Designing a nanobody against a YARHG domain

A surface that mixes nonpolar side chains with charges of both signs poses a chemical problem: a binder must cover the former without stranding the latter. The helices and loops of this site, on a YARHG domain-containing protein from Hyphomicrobiales, presented such a mixture. All structures here were computed, so every effect on binding is a prediction rather than a measurement.

Target: MRSRNVLMLMGFLGAAGASLAMSAPAYAGVCSDLWVQRNAIYKANGYCFKTSKAINYFGNAGCLYDNAATMPMSGADKSRVLAIKKRERQLGCL

Starting nanobody: DVQLQESGGGLVQAGGSLRLSCAASGSLSDFIAVGWWRQAPGKEREFVARITIFGSTLLADSVKGRFTISIDSAENTLALQMNRLKPEDTAVYYCFALDKDLYWGQGTQVTVSS

Predicted complex (target, then binder):
């Protein structure tokens, strides 16, 4: 499988998300890092995680807020979360 | 096992200042967040301030503009500078450190007389 095929020919077939979903696999390590960075901000602000993955990784000790949208966060933390989410979208992690 | 020890509490007149310190047995840079809670007599523990591993700070509205939180990396200590103290700031102040688990210090008494 040539990398060129995964990306470009696909003007035709590449539009499908599978395009090879290809963008997602290529970024697996980066996506994991971004996921950790984003959720570390939530953890630091008292978020109560819902998924087993996040609970296993971060724990819920001392958590206070069930809703990330209403959780008190500094302006800097809000901006950082938004920037990380933007990168995740650009890389196909989400 | 993480041990936290507060110091710097005491009696001060209203309008005065105090600086609390928290020493940790492990590196403070290893925690996702470190900060302070306080408990006044007969009340539940309330949030005061925290600083994240990313350097962002959050202060409770009741202390904003009067209190400052900082880390001295060279001394491995967390500090809370408390200015323009009010009688309602009277409480036991607890240092905390958070990673997967939540660790608390033993507390230091702050008493603000009118």

Numbering runs sequentially along each chain, without an antibody scheme. Every swap was in the nanobody, and each variant was compared with the parent, the best design up to that point. The starting nanobody had no reliable modeled placement on the target.

1. Ile53Lys/Lys100Arg was predicted to stabilize the complex and became the parent. In CDR3, Arg100 hydrogen-bonded to the backbone of target Ile55, Asn56 and Tyr57, while its own backbone bonded to target Lys43. Arginine's guanidinium group suits a cluster of carbonyls. Lys53 in CDR2 made no lasting contact, but the swaps were not tested separately.

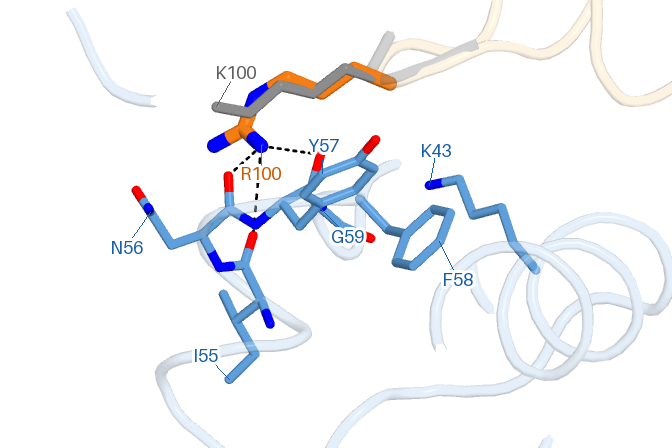
Lys100Arg, with the old side chain gray, the new one orange, and target residues including Lys43, Ile55, Asn56 and Tyr57 blue. In every panel, a dashed line is a polar contact in that particular model; the text goes by what most predictions agree on, which may be fewer bonds.

2. Thr52Met/Phe54Trp/Asp101Arg gave a predicted loss. In CDR2, Met52 added target Ile41 to threonine's contact with Ala44. Trp54 kept target Ile41, left Ala40 and reached Ala76, Asp77 and Arg80, while Arg101 found no stable partner. The nanobody shifted, and its Ile32 and Ala33 lost helix contacts, perhaps offsetting the new packing.

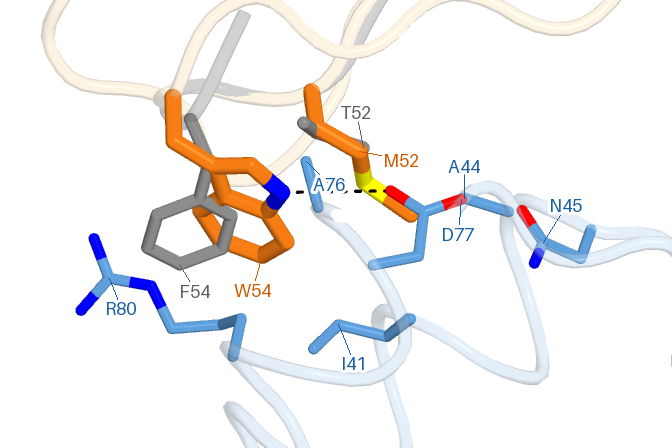
Phe54Trp and Thr52Met near target Ile41, Ala44, Asp77 and Arg80, with the parent overlaid on the new pose.

3. With Phe54Tyr/Thr57Ser came a large predicted loss, leaving no dependable pose. Phe54 had lain against target Ala40 and Ile41, whereas Thr57 only grazed target Ser74. A hydroxyl may have suited that nonpolar patch poorly, although either swap could have been responsible.

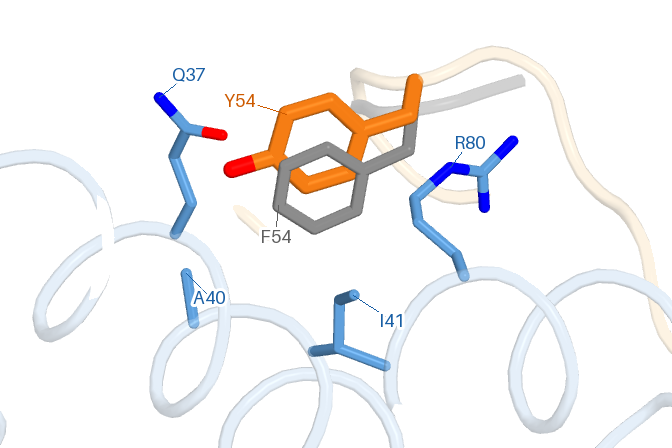
Phe54Tyr on the parent's pose, near target Ala40 and Ile41.

4. Arg50Asn/Phe54Trp/Leu98Ala was predicted to destabilize the complex severely, and its placement became uncertain. Arg50 in CDR2 had hydrogen-bonded to target Asn45 and formed a salt bridge with Asp77, a pairing neutral asparagine cannot make. Alanine also shortened the CDR3 side chain that had rested on target Lys43.

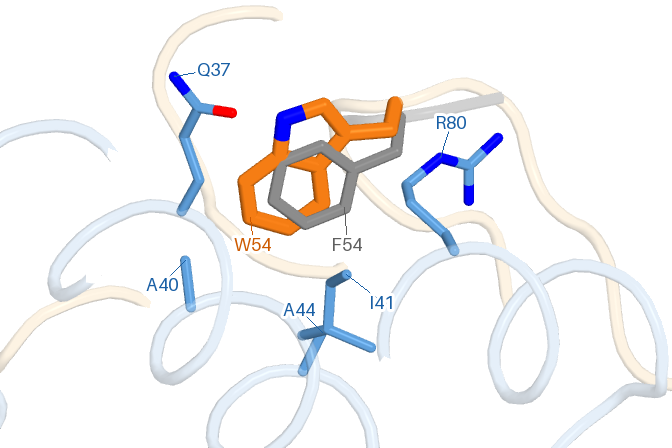
Phe54Trp on the parent's pose, near target Ala40, Ile41 and Arg80.

5. Phe54Trp alone also produced a large predicted loss, with no credible pose. The larger indole apparently could not simply replace the phenyl ring on target Ala40 and Ile41 in this parent. The preceding loss therefore could not be pinned on positions 50 or 98.

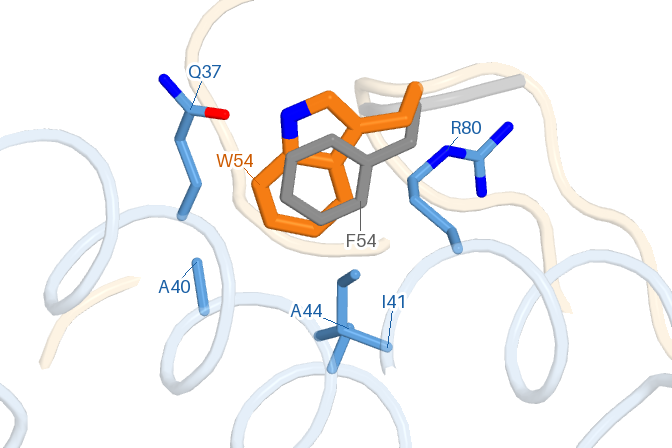
Phe54Trp on the parent's pose, beside target Gln37, Ala40, Ile41 and Ala44.

6. Thr52Met by itself was predicted to destabilize the complex greatly, and no reliable pose remained. Threonine had fitted against target Ala44. The longer methionine may have needed room that this arrangement did not offer.

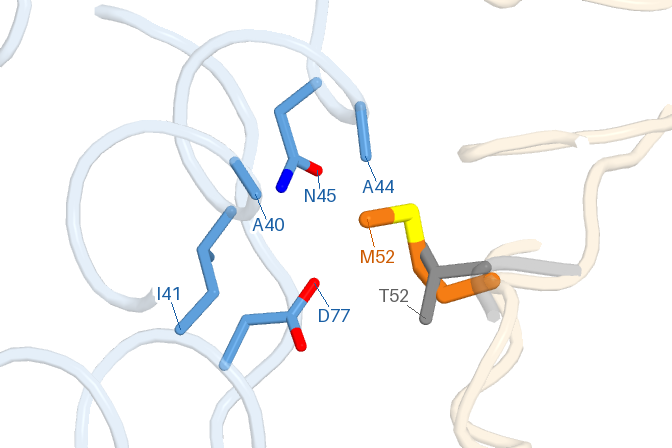
Thr52Met on the parent's pose, near target Ile41, Ala44 and Asn45.

7. For Leu58Ile/Asp99Val, the predicted loss was large and the placement unresolved. Leu58 had only brushed target Pro72, and Asp99 target Lys43 and Phe58, so the contacts explain little. Both new residues are β-branched and might have altered their loops' conformations.

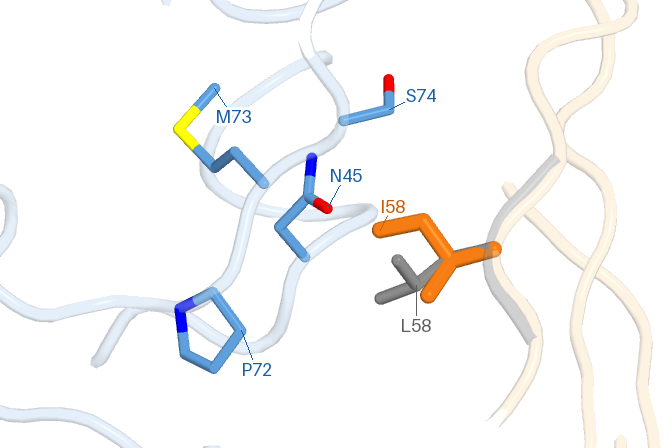
Leu58Ile on the parent's pose, near target Pro72, Met73 and Ser74.

8. Ile32Leu/Phe54Trp yielded a predicted gain and was carried forward. In CDR1, Leu32 retained target Lys43 and Ala44 but gave up Ala40. Trp54 covered target Ala40 and Ile41, as phenylalanine had, and added Ala44 and Arg80. Since tryptophan alone had been unfavorable, leucine probably helped accommodate the larger ring.

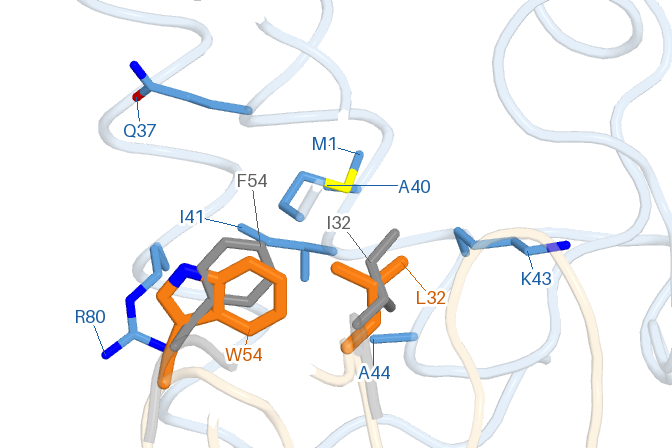
Phe54Trp and Ile32Leu with target Ala40, Ile41, Lys43, Ala44 and Arg80.

9. Asp30Leu/Arg50Asp was predicted to destabilize the complex sharply and had no trustworthy pose. Asp30 had lacked a regular partner, but Arg50 had hydrogen-bonded to target Asn45, including its backbone. Aspartate is shorter and normally cannot donate such bonds, making position 50 the likelier cause.

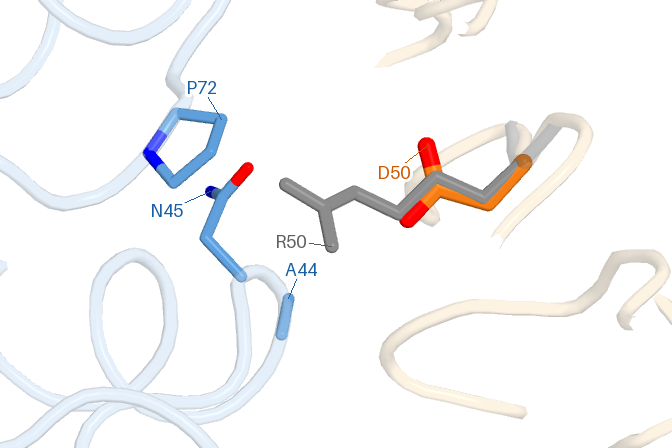
Arg50Asp on the parent's pose, near target Ala44, Asn45 and Pro72.

10. Ser56Asp/Arg100Ser registered a predicted loss. In CDR2, Asp56 kept serine's hydrogen bond to target Ser74 and formed a salt bridge with Arg80, but traded a bond to Asp77 for a close approach of like charges. Ser100 merely skimmed the target, forfeiting arginine's hydrogen bonds to Lys43 and Asn56 and its packing against Phe58.

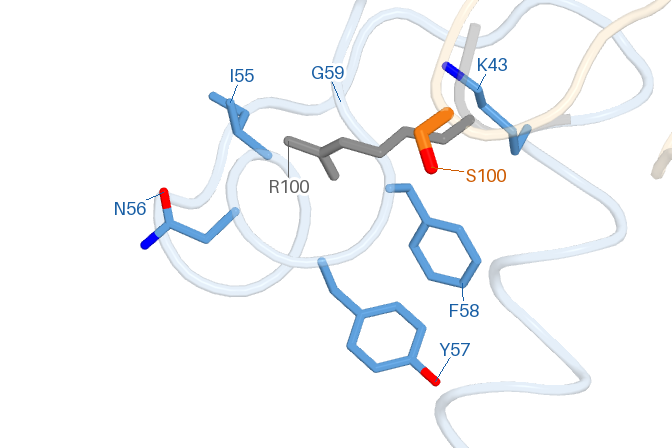
Arg100Ser with target Lys43, Asn56, Tyr57 and Phe58.

11. Ser56Asp alone was predicted to stabilize the complex and supplied the next parent. Asp56 again paired with target Arg80, and the nanobody's Trp54 gained a hydrogen bond to target Asp77. These interactions apparently outweighed the repulsion between the two aspartates. The comparison also traced the previous loss to Arg100Ser.

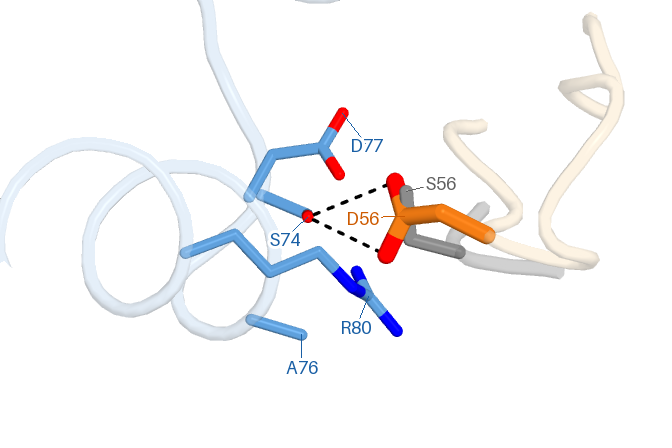
Ser56Asp with target Ser74, Asp77 and Arg80.

12. Trp54Asp/Arg100Lys brought a large predicted loss and no convincing pose. Aspartate put a small, charged group where the indole had covered target Ala40, Ile41 and Ala44. Lysine preserved the charge at position 100, but has fewer donors for the backbone of target Ile55, Asn56 and Tyr57.

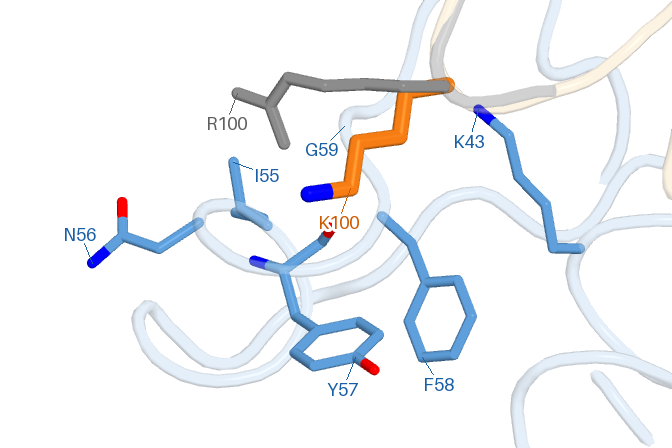
Arg100Lys on the parent's pose, near target Ile55, Asn56 and Tyr57.

13. Trp54Phe/Arg100Lys was likewise predicted to destabilize the complex heavily, leaving its placement uncertain. Phenylalanine kept an aromatic ring but could not hydrogen-bond to target Asp77. Because it had been tolerated earlier, and every design with Lys100 lacked a reliable pose, lysine was the stronger suspect, though never isolated.

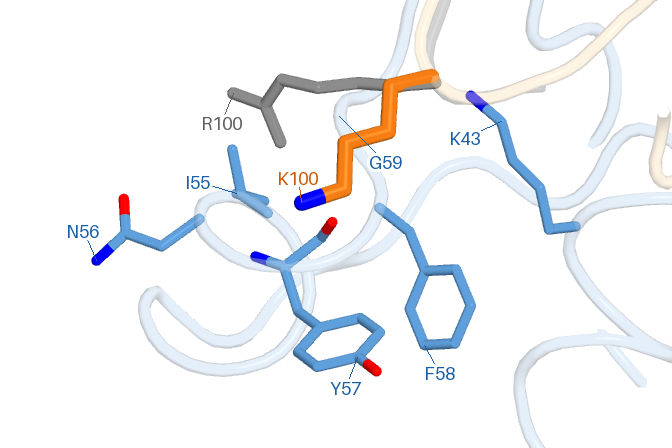
Arg100Lys on the parent's pose, beside target Lys43, Asn56 and Phe58.

14. Thr52Met/Asp99Asn/Asp101Arg delivered a predicted gain and became the parent. Thr52 had only grazed target Ala44 and Asp77, whereas Met52 lay against Ala40 and Ile41. The nanobody shifted, with its Trp54 leaving target Ala40 and its Leu32 arriving there. Asn99 and Arg101 just brushed target Phe58, although they removed two negative charges from CDR3. Methionine's fit seemed to depend on its surroundings, and no single swap could be credited.

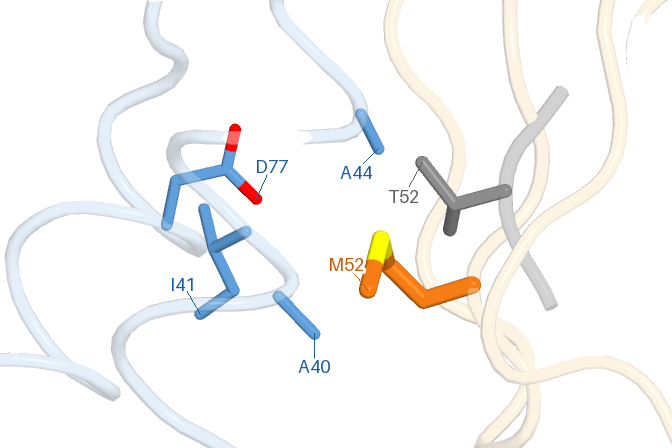
Thr52Met with target Ala40, Ile41, Ala44 and Asp77.

15. Asp56Tyr/Leu102Lys left predicted stability essentially unchanged, so the parent was retained. Tyr56 exchanged the salt bridge with target Arg80 for packing on Ile41, Asp77 and Arg80 and hydrogen bonds to Ala76 and Asp77. Lys102 in CDR3 lost leucine's contact with target Lys43. As the pose moved, framework Trp37 and Phe47 also shed contacts, so gains and losses may have canceled.

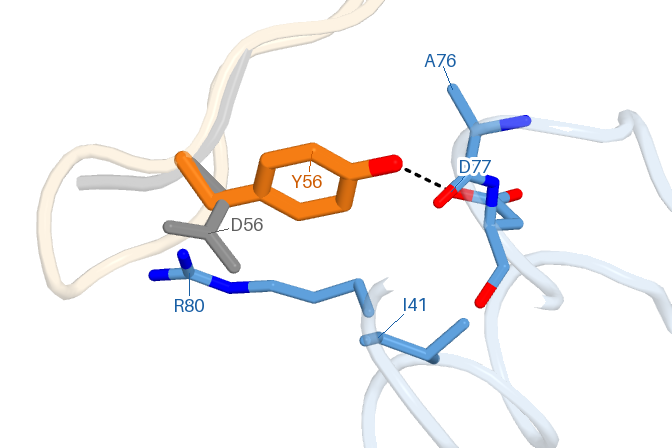
Asp56Tyr near target Ile41, Ala76, Asp77 and Arg80, with the parent overlaid on the new pose.

16. Arg50Leu/Leu58Lys/Arg100Asp incurred a large predicted loss, with no dependable pose. Arg50 had engaged target Asn45 and Asp77, Leu58 had rested on target Pro72, Met73 and Ser74, and Arg100 had bonded to the backbone of target Asn56 and Tyr57. All three replacements changed the local charge, and their contributions could not be separated.

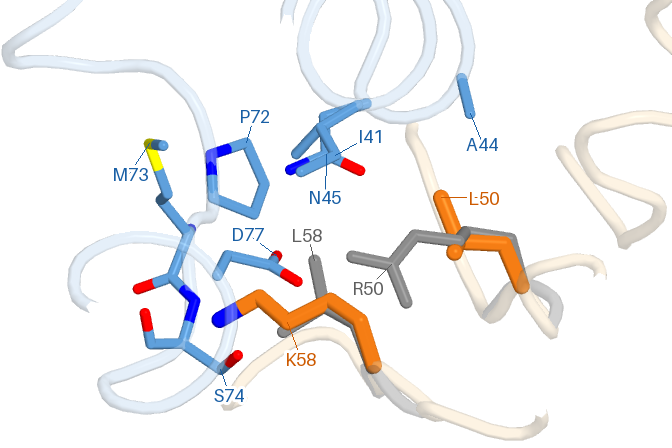
Leu58Lys and Arg50Leu on the parent's pose, near target Asn45, Pro72, Met73 and Asp77.

Variant 14 was the best design overall, with a confidently modeled interface and a large predicted gain over the start. It carried Ile32Leu/Thr52Met/Ile53Lys/Phe54Trp/Ser56Asp/Asp99Asn/Lys100Arg/Asp101Arg.

Final nanobody: DVQLQESGGGLVQAGGSLRLSCAASGSLSDFLAVGWWRQAPGKEREFVARIMKWGDTLLADSVKGRFTISIDSAENTLALQMNRLKPEDTAVYYCFALNRRLYWGQGTQVTVSS

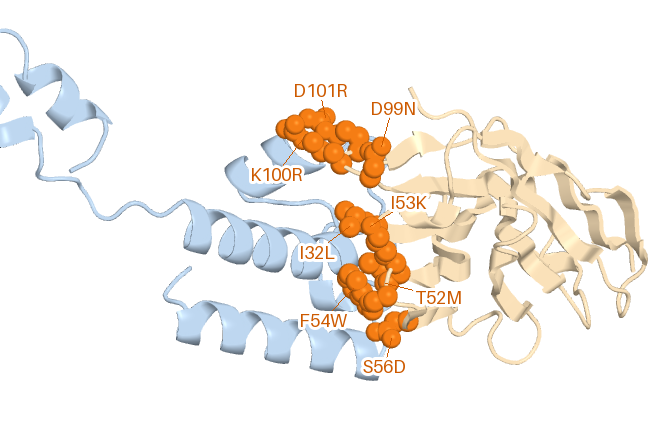
The final complex, with the target pale blue, the nanobody pale orange and side chains that differ from the start as orange spheres.

The predictions favored nonpolar cover for target Ala40 and Ile41, supplied jointly by the nanobody's Leu32, Met52 and Trp54. Around this patch, they favored Arg100 for the backbone of target Asn56 and Tyr57, Arg50 for target Asn45 and Asp77, and Asp56 for target Arg80, although tyrosine at 56 did about as well when paired with Lys102. Hydrophobic side chains completed the interface: Leu58 on target Pro72 and Met73, Leu98 and Leu102 on target Lys43, and framework Trp37, Phe47 and Trp104 along the target loop from Ala61 to Tyr65.

The models argued against replacing Arg100 and, less directly, against replacing Arg50 or putting a small charged residue at 54. They also disfavored enlarging position 52 or 54 without regard to its neighbors, since methionine and tryptophan gave predicted gains only in combination with other swaps.